# Minibinder edits against the replication protein A 14 kDa subunit

A site that mixes exposed aliphatic and aromatic side chains with charges of both signs poses a double problem: a binder has to fit the nonpolar surface while accommodating the polar groups beside it. The target here, the replication protein A 14 kDa subunit of Pomacea canaliculata, presented such a site to a helical 80-residue minibinder. All structures and outcomes were computed, with each design judged at its predicted interface, and none was measured.

Target sequence: MNSNSSRHRINAALMPKYHGRQVCLLGKAKDVDPNGTYFTLTSSDGRDVRITLNEPLSEYVAGLTEVHGVVQGNSIICDNYVLFSEEASNKFDMVLYNQAVEMMEKAADYYIQGVEQE

Starting binder: KKFIIEAFEKIIERAEKKGWPPYYIDFFKRIVEMIKNDDYDSAEYNKQALAKILKESKNKFPEAYEILKIIKDLLELLSQ

In silico complex, binder last:
């Protein structure tokens, strides 16, 4: 089956709406646990999110990071992540990315509302 | 649908101010026009064009790559 249950690209503010679902959260990683079991991701909307790892980190994690995982409460249980270079992290326009995230959420709401018509 | 178009136009405006190559800007504008006109005949063409642009941007322009992935999801949603 080619359906991944979700790859909705969200920001931190959208997490309650996506509780229990698979999402993609892009942000800047910081405050890595010395044991490598969690780190903090500053989402595109500026809010910090706890990222919990199923396996201890085996590499240095910092800067622009794309996290794929399941929303649980105020954290994401990470399935995998993608690190970006320092150059990409410094050049990345997080405001523009956040605008795109919010545009997609408006589109999703529009179709849900249209589908709910009786 | 107005909200989506307005949001997309703001994205285009910011990308223009940031100096994005016209290649990406022109593509975004084409998508907006497709949405405005309910031009589903162009949807498959635009999905194919997006696939090429997405592949090229992955290494050259990570910012565009990430935003293009959102545009891909939007096209999938609109073309159902």
């Amino acid at each position: 089956m080619n359906s991944n249950s979700s790859r909705h690209r969200i920001n931190a503010a959208l997490m309650p709406k996506y509780h229990g679902r698979q999402v993609c959260l892009l942000g800047k990683a910081k405050d890595v646990d010395p044991n490598g079991t969690y780190f903090t991701l500053t989402s595109s909307d500026g809010r910090d999110v706890r990222i919990t790892l199923n396996e201890p980190l085996s590499e240095y994690v910092a800067g622009l990071t794309e996290v794929h995982g399941v929303v649980q409460g105020n954290s994401i249980i990470c399935d995998n992540y993608v690190l970006f270079s320092e150059e990409a992290s410094n050049k990345f326009d997080m405001v523009l990315y956040n605008q795109a995230v919010e545009m997609m959420e408006k589109a999703a709401d529009y179709y849900i509302q249209g589908v709910e018509q009786e | 649908k107005k909200f989506i178009i307005e949001a997309f136009e703001k994205i285009i405006e910011r990308a223009e101010k940031k100096g994005w190559p016209p290649y990406y800007i022109d593509f975004f504008k084409r998508i907006v026009e497709m949405i405005k006109n309910d031009d589903y005949d162009s949807a498959e063409y635009n999905k194919q064009a997006l696939a090429k642009i997405l592949k090229e941007s992955k290494n050259k322009f990570p910012e565009a790559y990430e935003i293009l992935k959102i545009i891909k999801d939007l096209l999938e949603l609109l073309s159902q």

Each trial edited the incumbent, the best design so far, and was compared with it. Edited residues always belong to the binder.

## Trial 1: I70K and D73T

Ile70, in binder helix 4, lay among target Arg9, Tyr97, Ala100, Val101 and Met104, and Asp73 also touched Met104. With lysine and threonine substituted, the design scored far below the incumbent. No reliable binding pose emerged. Burying a charge at position 70 was a plausible cause, though neither edit was tested alone.

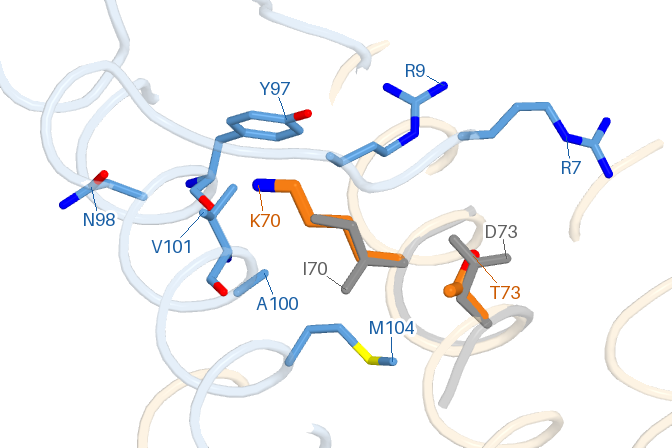
I70K and D73T overlaid on the incumbent's pose (old side chains gray, new orange), with target residues including Arg9, Tyr97 and Met104 in blue. In every panel, a dashed line is a polar contact in that particular model; a bond that most other predictions lack is treated as absent in the text.

## Trial 2: R14Y and I71Y

Arg14, in binder helix 1, formed a salt bridge with target Asp93 and rested on Val95 and Leu96, while Ile71 grazed target Met103. The double tyrosine variant ranked far lower. Its placement on the target was uncertain, perhaps because a charge pair was lost or a bulky ring disturbed the binder's packing.

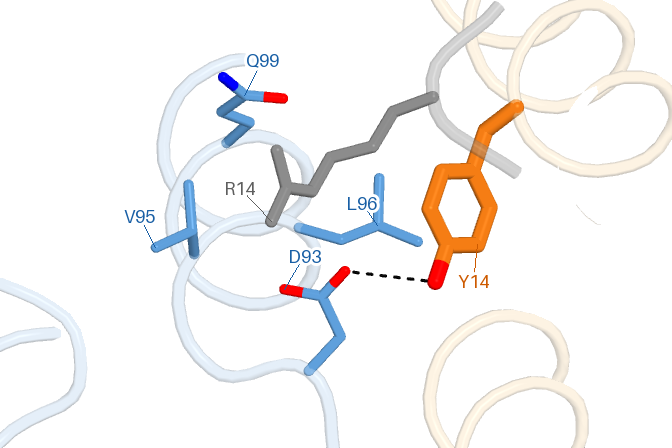
R14Y beside target Asp93, Val95 and Leu96.

## Trial 3: I11V

Ile11, in helix 1, contacted target Leu96, Gln99, Ala100 and Met103. Shortening it to valine left the ranking about level, and the edit was not kept. Valine retained every partner but Met103, suggesting that this contact was dispensable.

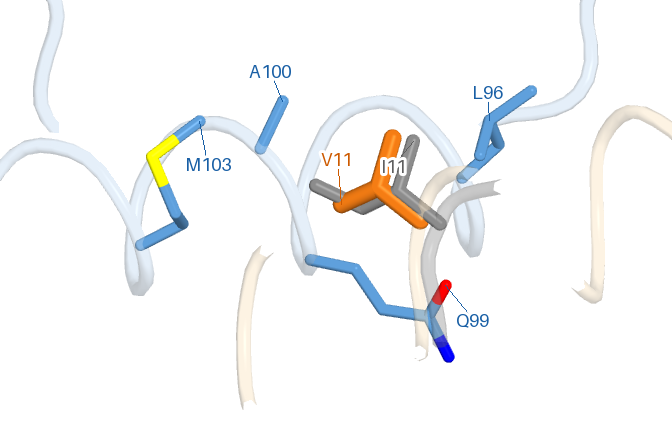
I11V among target Leu96, Gln99, Ala100 and Met103.

## Trial 4: Y40V

Tyr40, in helix 3, only brushed target Tyr111. Valine scored about the same, so the incumbent stayed. Val40 made no lasting target contact, while binder Ile4 picked up Tyr111. The original ring apparently contributed little.

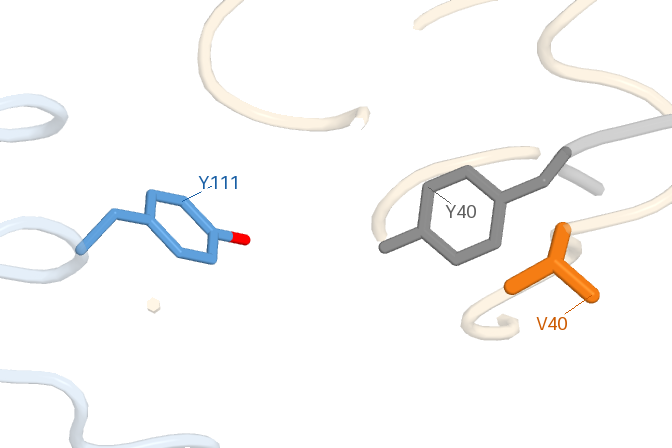
Y40V near target Tyr111.

## Trial 5: I11M and L77Y

Ile11 covered the target patch from Leu96 to Met103, and Leu77, in helix 4, met target Met104, Ala107 and Tyr111. The variant was a poorer predicted binder. Met11 kept the same partners, but Tyr77 traded Ala107 and Tyr111 for Ile112, and binder Lys69 lost its salt bridge to target Glu66. Either replacement may have fitted less snugly.

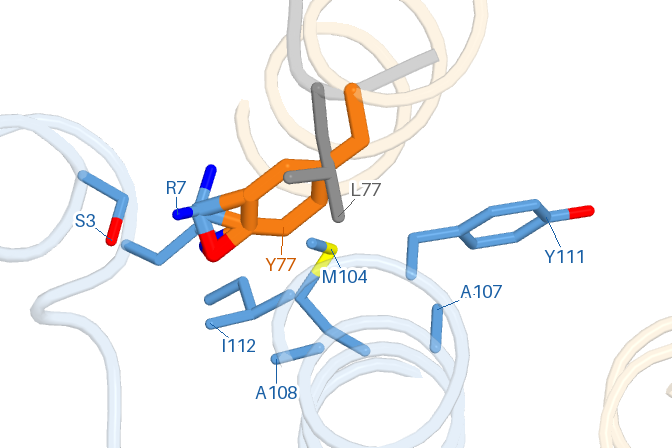
L77Y with target Met104, Ala107, Tyr111 and Ile112.

## Trial 6: E63K and L77I

Glu63, in helix 4, touched target Phe92 and Asp93 and hydrogen-bonded to the Asp93 backbone. Leu77 sat against target Met104, Ala107 and Tyr111. The edited design was predicted to bind far worse. Without a dependable pose, contacts could not explain why, although β-branched isoleucine generally suits helices less well than leucine.

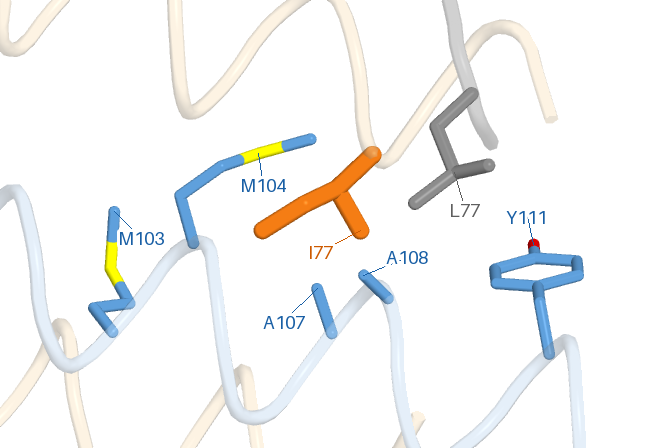
L77I overlaid on the incumbent's pose, near target Met104, Ala107 and Tyr111.

## Trial 7: K69R

Lys69, in helix 4, paired with target Glu66 while lying against the like-charged target Arg9. Arginine made no appreciable difference to the ranking and was not adopted. It reproduced both contacts, presumably preserving the balance of attraction and repulsion.

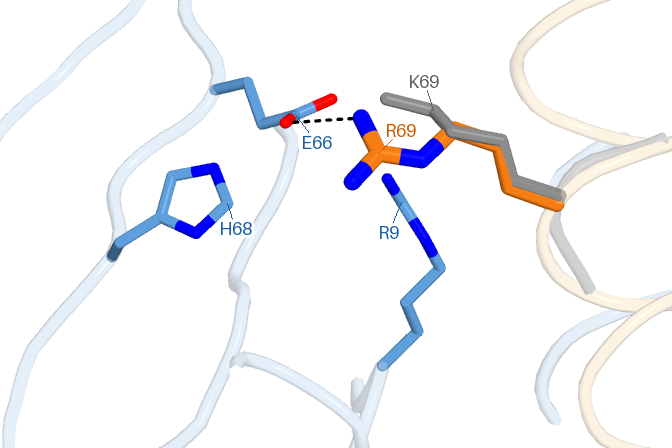
K69R beside target Arg9, Glu66 and His68.

## Trial 8: R14E

This edit reversed the charge of Arg14, which bridged to target Asp93 and touched Val95 and Leu96. The variant scored below the incumbent. Glu14 retained only Leu96, although binder Lys10 gained target Gln99. Like the tyrosine trial, this suggested that a positive charge opposite Asp93 was useful.

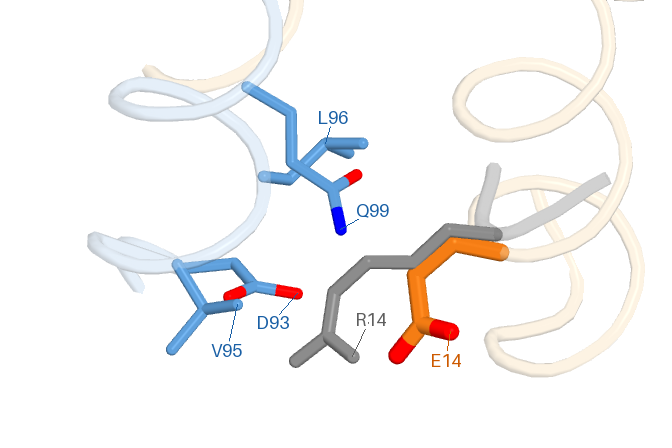
R14E near target Asp93, Val95 and Leu96.

## Trial 9: E63S

Glu63 touched target Phe92 and bonded to the backbone of Asp93, with the two carboxylates close together. Serine ranked higher, and E63S was carried forward. Ser63 kept the Phe92 contact and the hydrogen bond, probably benefiting from the removal of charge repulsion. Elsewhere, binder Asp73 gained a salt bridge to target Arg9, and binder Lys18 lost one to Asp93.

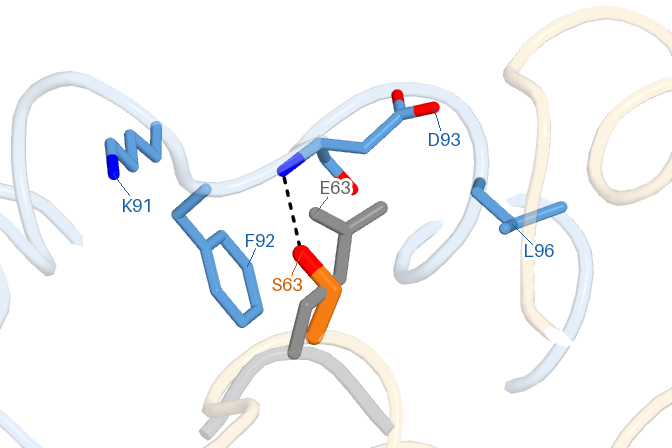
E63S beside target Phe92 and Asp93.

## Trial 10: P62A and L74Q

In helix 4, Pro62 rested on target Phe84 and Ala88, and Leu74 on target Met104. This pair of edits gave a poorer predicted binder. Ala62 exchanged Ala88 for target Phe92, while Gln74 added target Ala107, which binder Leu77 lost. A polar amide on nonpolar surface may have been costly, but so may the loss of proline's rigidity.

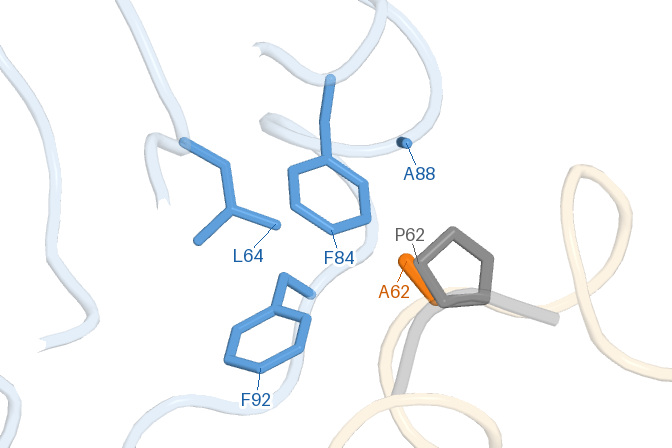
P62A with target Phe84, Ala88 and Phe92.

## Trial 11: K2M and I67V

Lys2 had no persistent target contact, whereas Ile67, in helix 4, nestled against target Leu96, Tyr97 and Ala100. The variant scored above the incumbent, and both edits were kept. Met2 stayed off the interface and Val67 retained the same partners. Binder Ile4 and Leu74 gained target Met103, while Leu77 lost Met104 and Ala107. The smaller valine may have let the helices resettle, but its effect was not isolated.

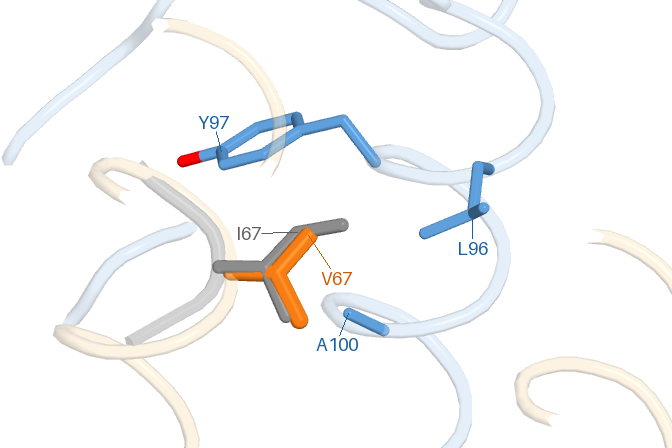
I67V against target Leu96, Tyr97 and Ala100.

## Trial 12: S63L and E66Q

Ser63 touched target Phe92 and bonded to the Asp93 backbone. Binder Glu66, in helix 4, formed a salt bridge with target Arg9 and lay on Leu26, Phe84, Phe92 and Tyr97, near the target's own Glu66. The double edit ranked lower. Leu63 lost the backbone bond, and Gln66 left Leu26 and held Arg9 by a hydrogen bond instead. Either weakened polar link could have been responsible.

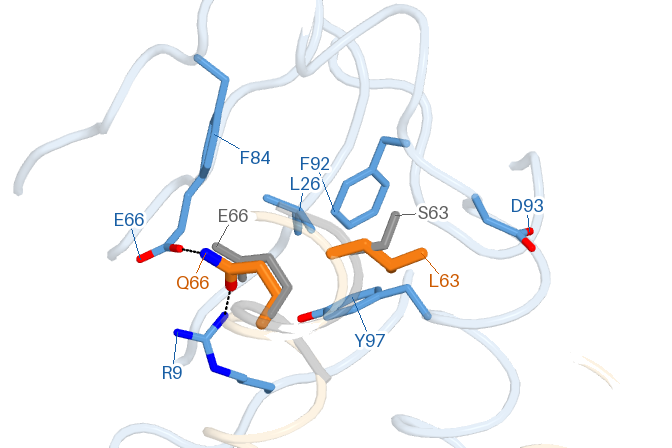
S63L and E66Q with target Arg9, Phe92 and Asp93.

## Trial 13: A7S and Y40F

Ala7, in helix 1, contacted target Met103 and Lys106, and Tyr40 skimmed target Tyr111. The variant roughly tied with the incumbent, which was retained. Ser7 lost Lys106 while Phe40 settled against Tyr111, changes that were either minor or offsetting.

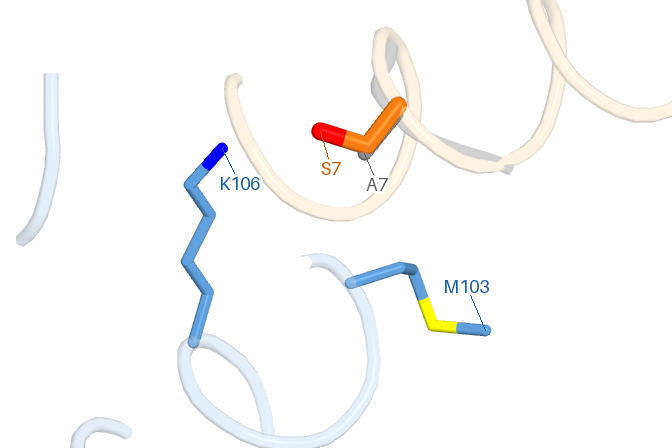
A7S beside target Met103 and Lys106.

## Trial 14: I35R and E66I

Ile35, in helix 2, scarcely reached target Tyr111. Binder Glu66 bridged to target Arg9 from the hydrophobic cluster of Leu26, Phe84, Phe92 and Tyr97. The variant was a far poorer predicted binder. Arg35 hydrogen-bonded to Tyr111, Ile66 kept the cluster without the salt bridge, and binder helix 1 lost contacts with target Met103 and Lys106. Arginine may have disrupted the binder's core, or isoleucine's branching may have fitted badly.

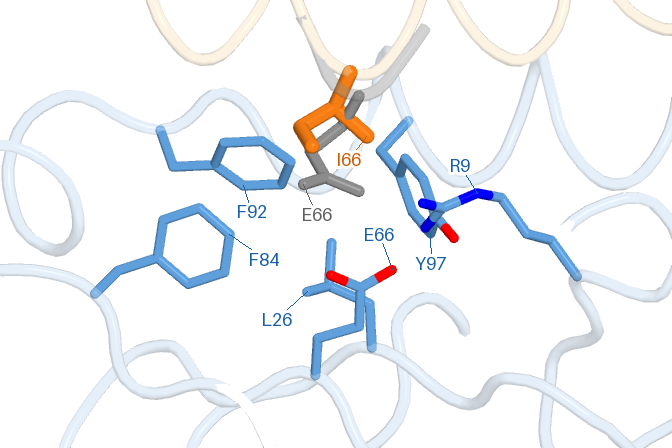
E66I among target Leu26, Phe84, Phe92 and Tyr97.

## Trial 15: K1G and E66L

The N-terminal Lys1 touched target Tyr110, and binder Glu66 occupied the hydrophobic cluster beside target Arg9 and Glu66. This design was predicted to bind better and became the incumbent. Gly1 only grazed target Tyr111, while Leu66 covered the cluster. Binder Leu77 regained target Met104 and Ala107, and helix 1 shed the same contacts as in trial 14. Removing a carboxylate from nonpolar surroundings near another acid plausibly outweighed the lost salt bridge. Isoleucine had removed it too, however, so side-chain shape or the accompanying edits probably mattered.

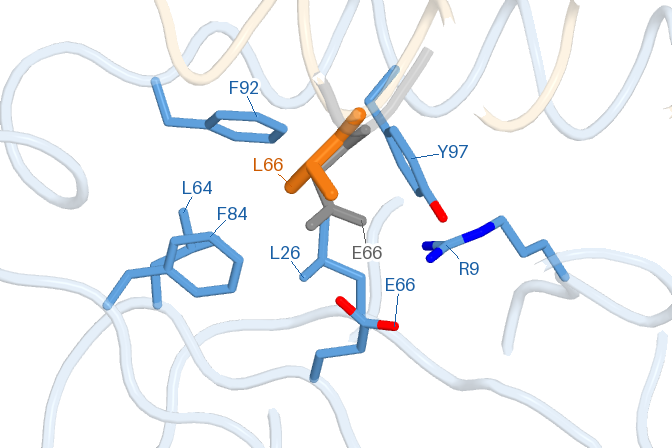
E66L among target Leu26, Phe84, Phe92 and Tyr97.

## Trial 16: I11T and L77F

Ile11 contacted target Leu96, Gln99, Ala100 and Met103, and Leu77 now met target Met104, Ala107, Tyr111 and Ile112. The variant scored below the incumbent. Thr11 kept only Met103, and Phe77 only Tyr111 and Ile112. New contacts from binder Phe28, Tyr40 and Leu74 apparently did not compensate for the thinner packing at the edited positions.

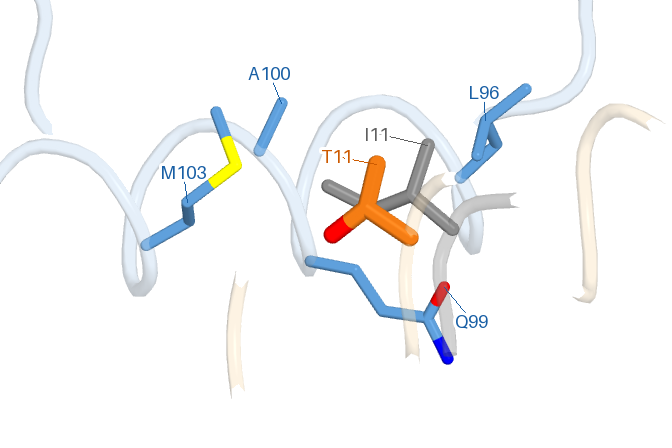
I11T near target Leu96, Gln99, Ala100 and Met103.

## Trial 17: A15S and L66Y

Ala15, in helix 1, made glancing contact with target Leu96, and Leu66 sat in the target's hydrophobic cluster. Together the edits ranked lower. Ser15 remained marginal, while Tyr66 kept the cluster, reached target Arg9 and hydrogen-bonded to target Glu66. Binder Pro62 shifted from target Ala88 to Phe92 and binder Val67 lost Tyr97, suggesting that the ring crowded its neighbors.

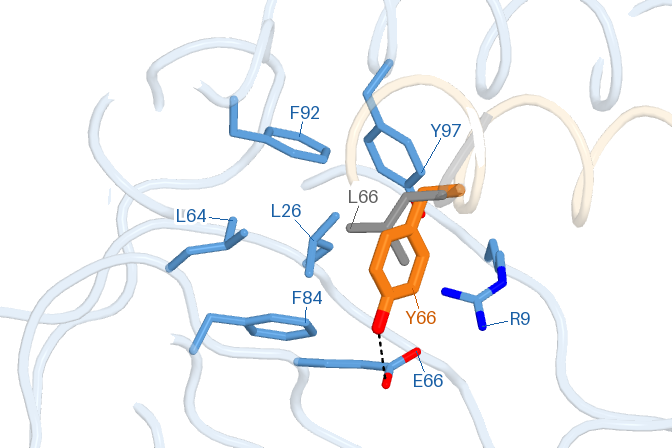
L66Y with target Arg9, Glu66, Phe84 and Tyr97.

## Trial 18: D73G

Asp73, in helix 4, leaned on target Met104. Predicted binding was essentially unchanged with glycine, and the incumbent stood. Gly73 hardly reached Met104, implying that the aspartate side chain added little.

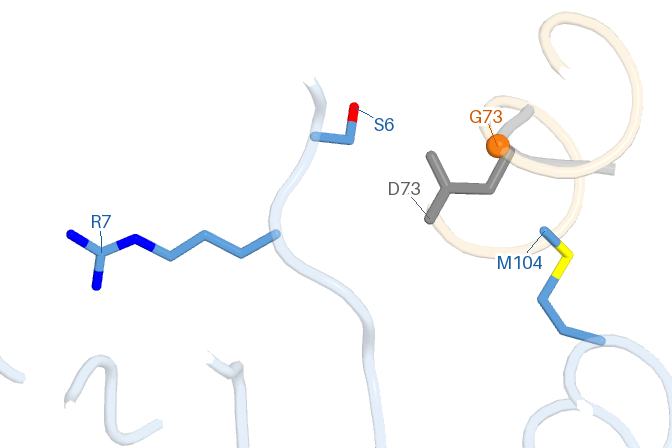
D73G near target Ser6, Arg7 and Met104.

## Trial 19: P62K

Pro62 touched target Ala88. Lysine scored about level with the incumbent and was not carried forward. It kept Ala88 and added target Phe84, so proline did not appear essential here.

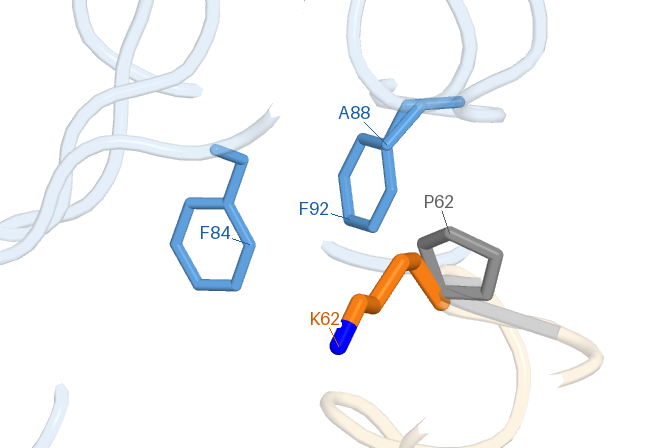
P62K beside target Phe84, Ala88 and Phe92.

## The final design: K1G, K2M, E63S, E66L and I67V

The overall best design came from trial 15 and included the edits from trials 9 and 11. It ranked far higher than the starting binder, and its interface was predicted with confidence.

Final binder: GMFIIEAFEKIIERAEKKGWPPYYIDFFKRIVEMIKNDDYDSAEYNKQALAKILKESKNKFPSAYLVLKIIKDLLELLSQ

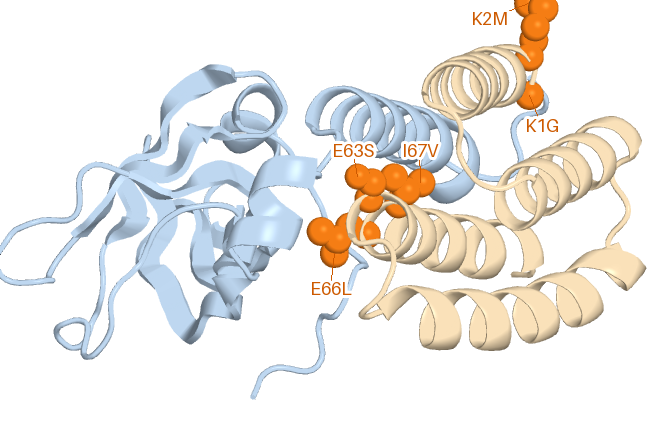
The final complex, with the target pale blue, the binder pale orange and side chains that differ from the start as orange spheres.

## What this target wants from a binder

The predictions favored aliphatic side chains along the target helix from Leu96 to Ile112: isoleucine or valine at binder position 11, with Val67, Ile70, Leu74 and Leu77. They also favored Leu66 against target Leu26, Phe84, Phe92 and Tyr97. Around target Asp93, they preferred a positive Arg14 for the salt bridge and a small, neutral Ser63 for the backbone hydrogen bond. Binder positions 40, 62, 69 and 73 tolerated the single edits tried.

Single edits argued against glutamate at positions 14 and 63. Paired edits argued, less conclusively, for avoiding polar or charged residues at 11, 70 and 74, aromatic rings or isoleucine at 66 and 77, and lysine or leucine at 63.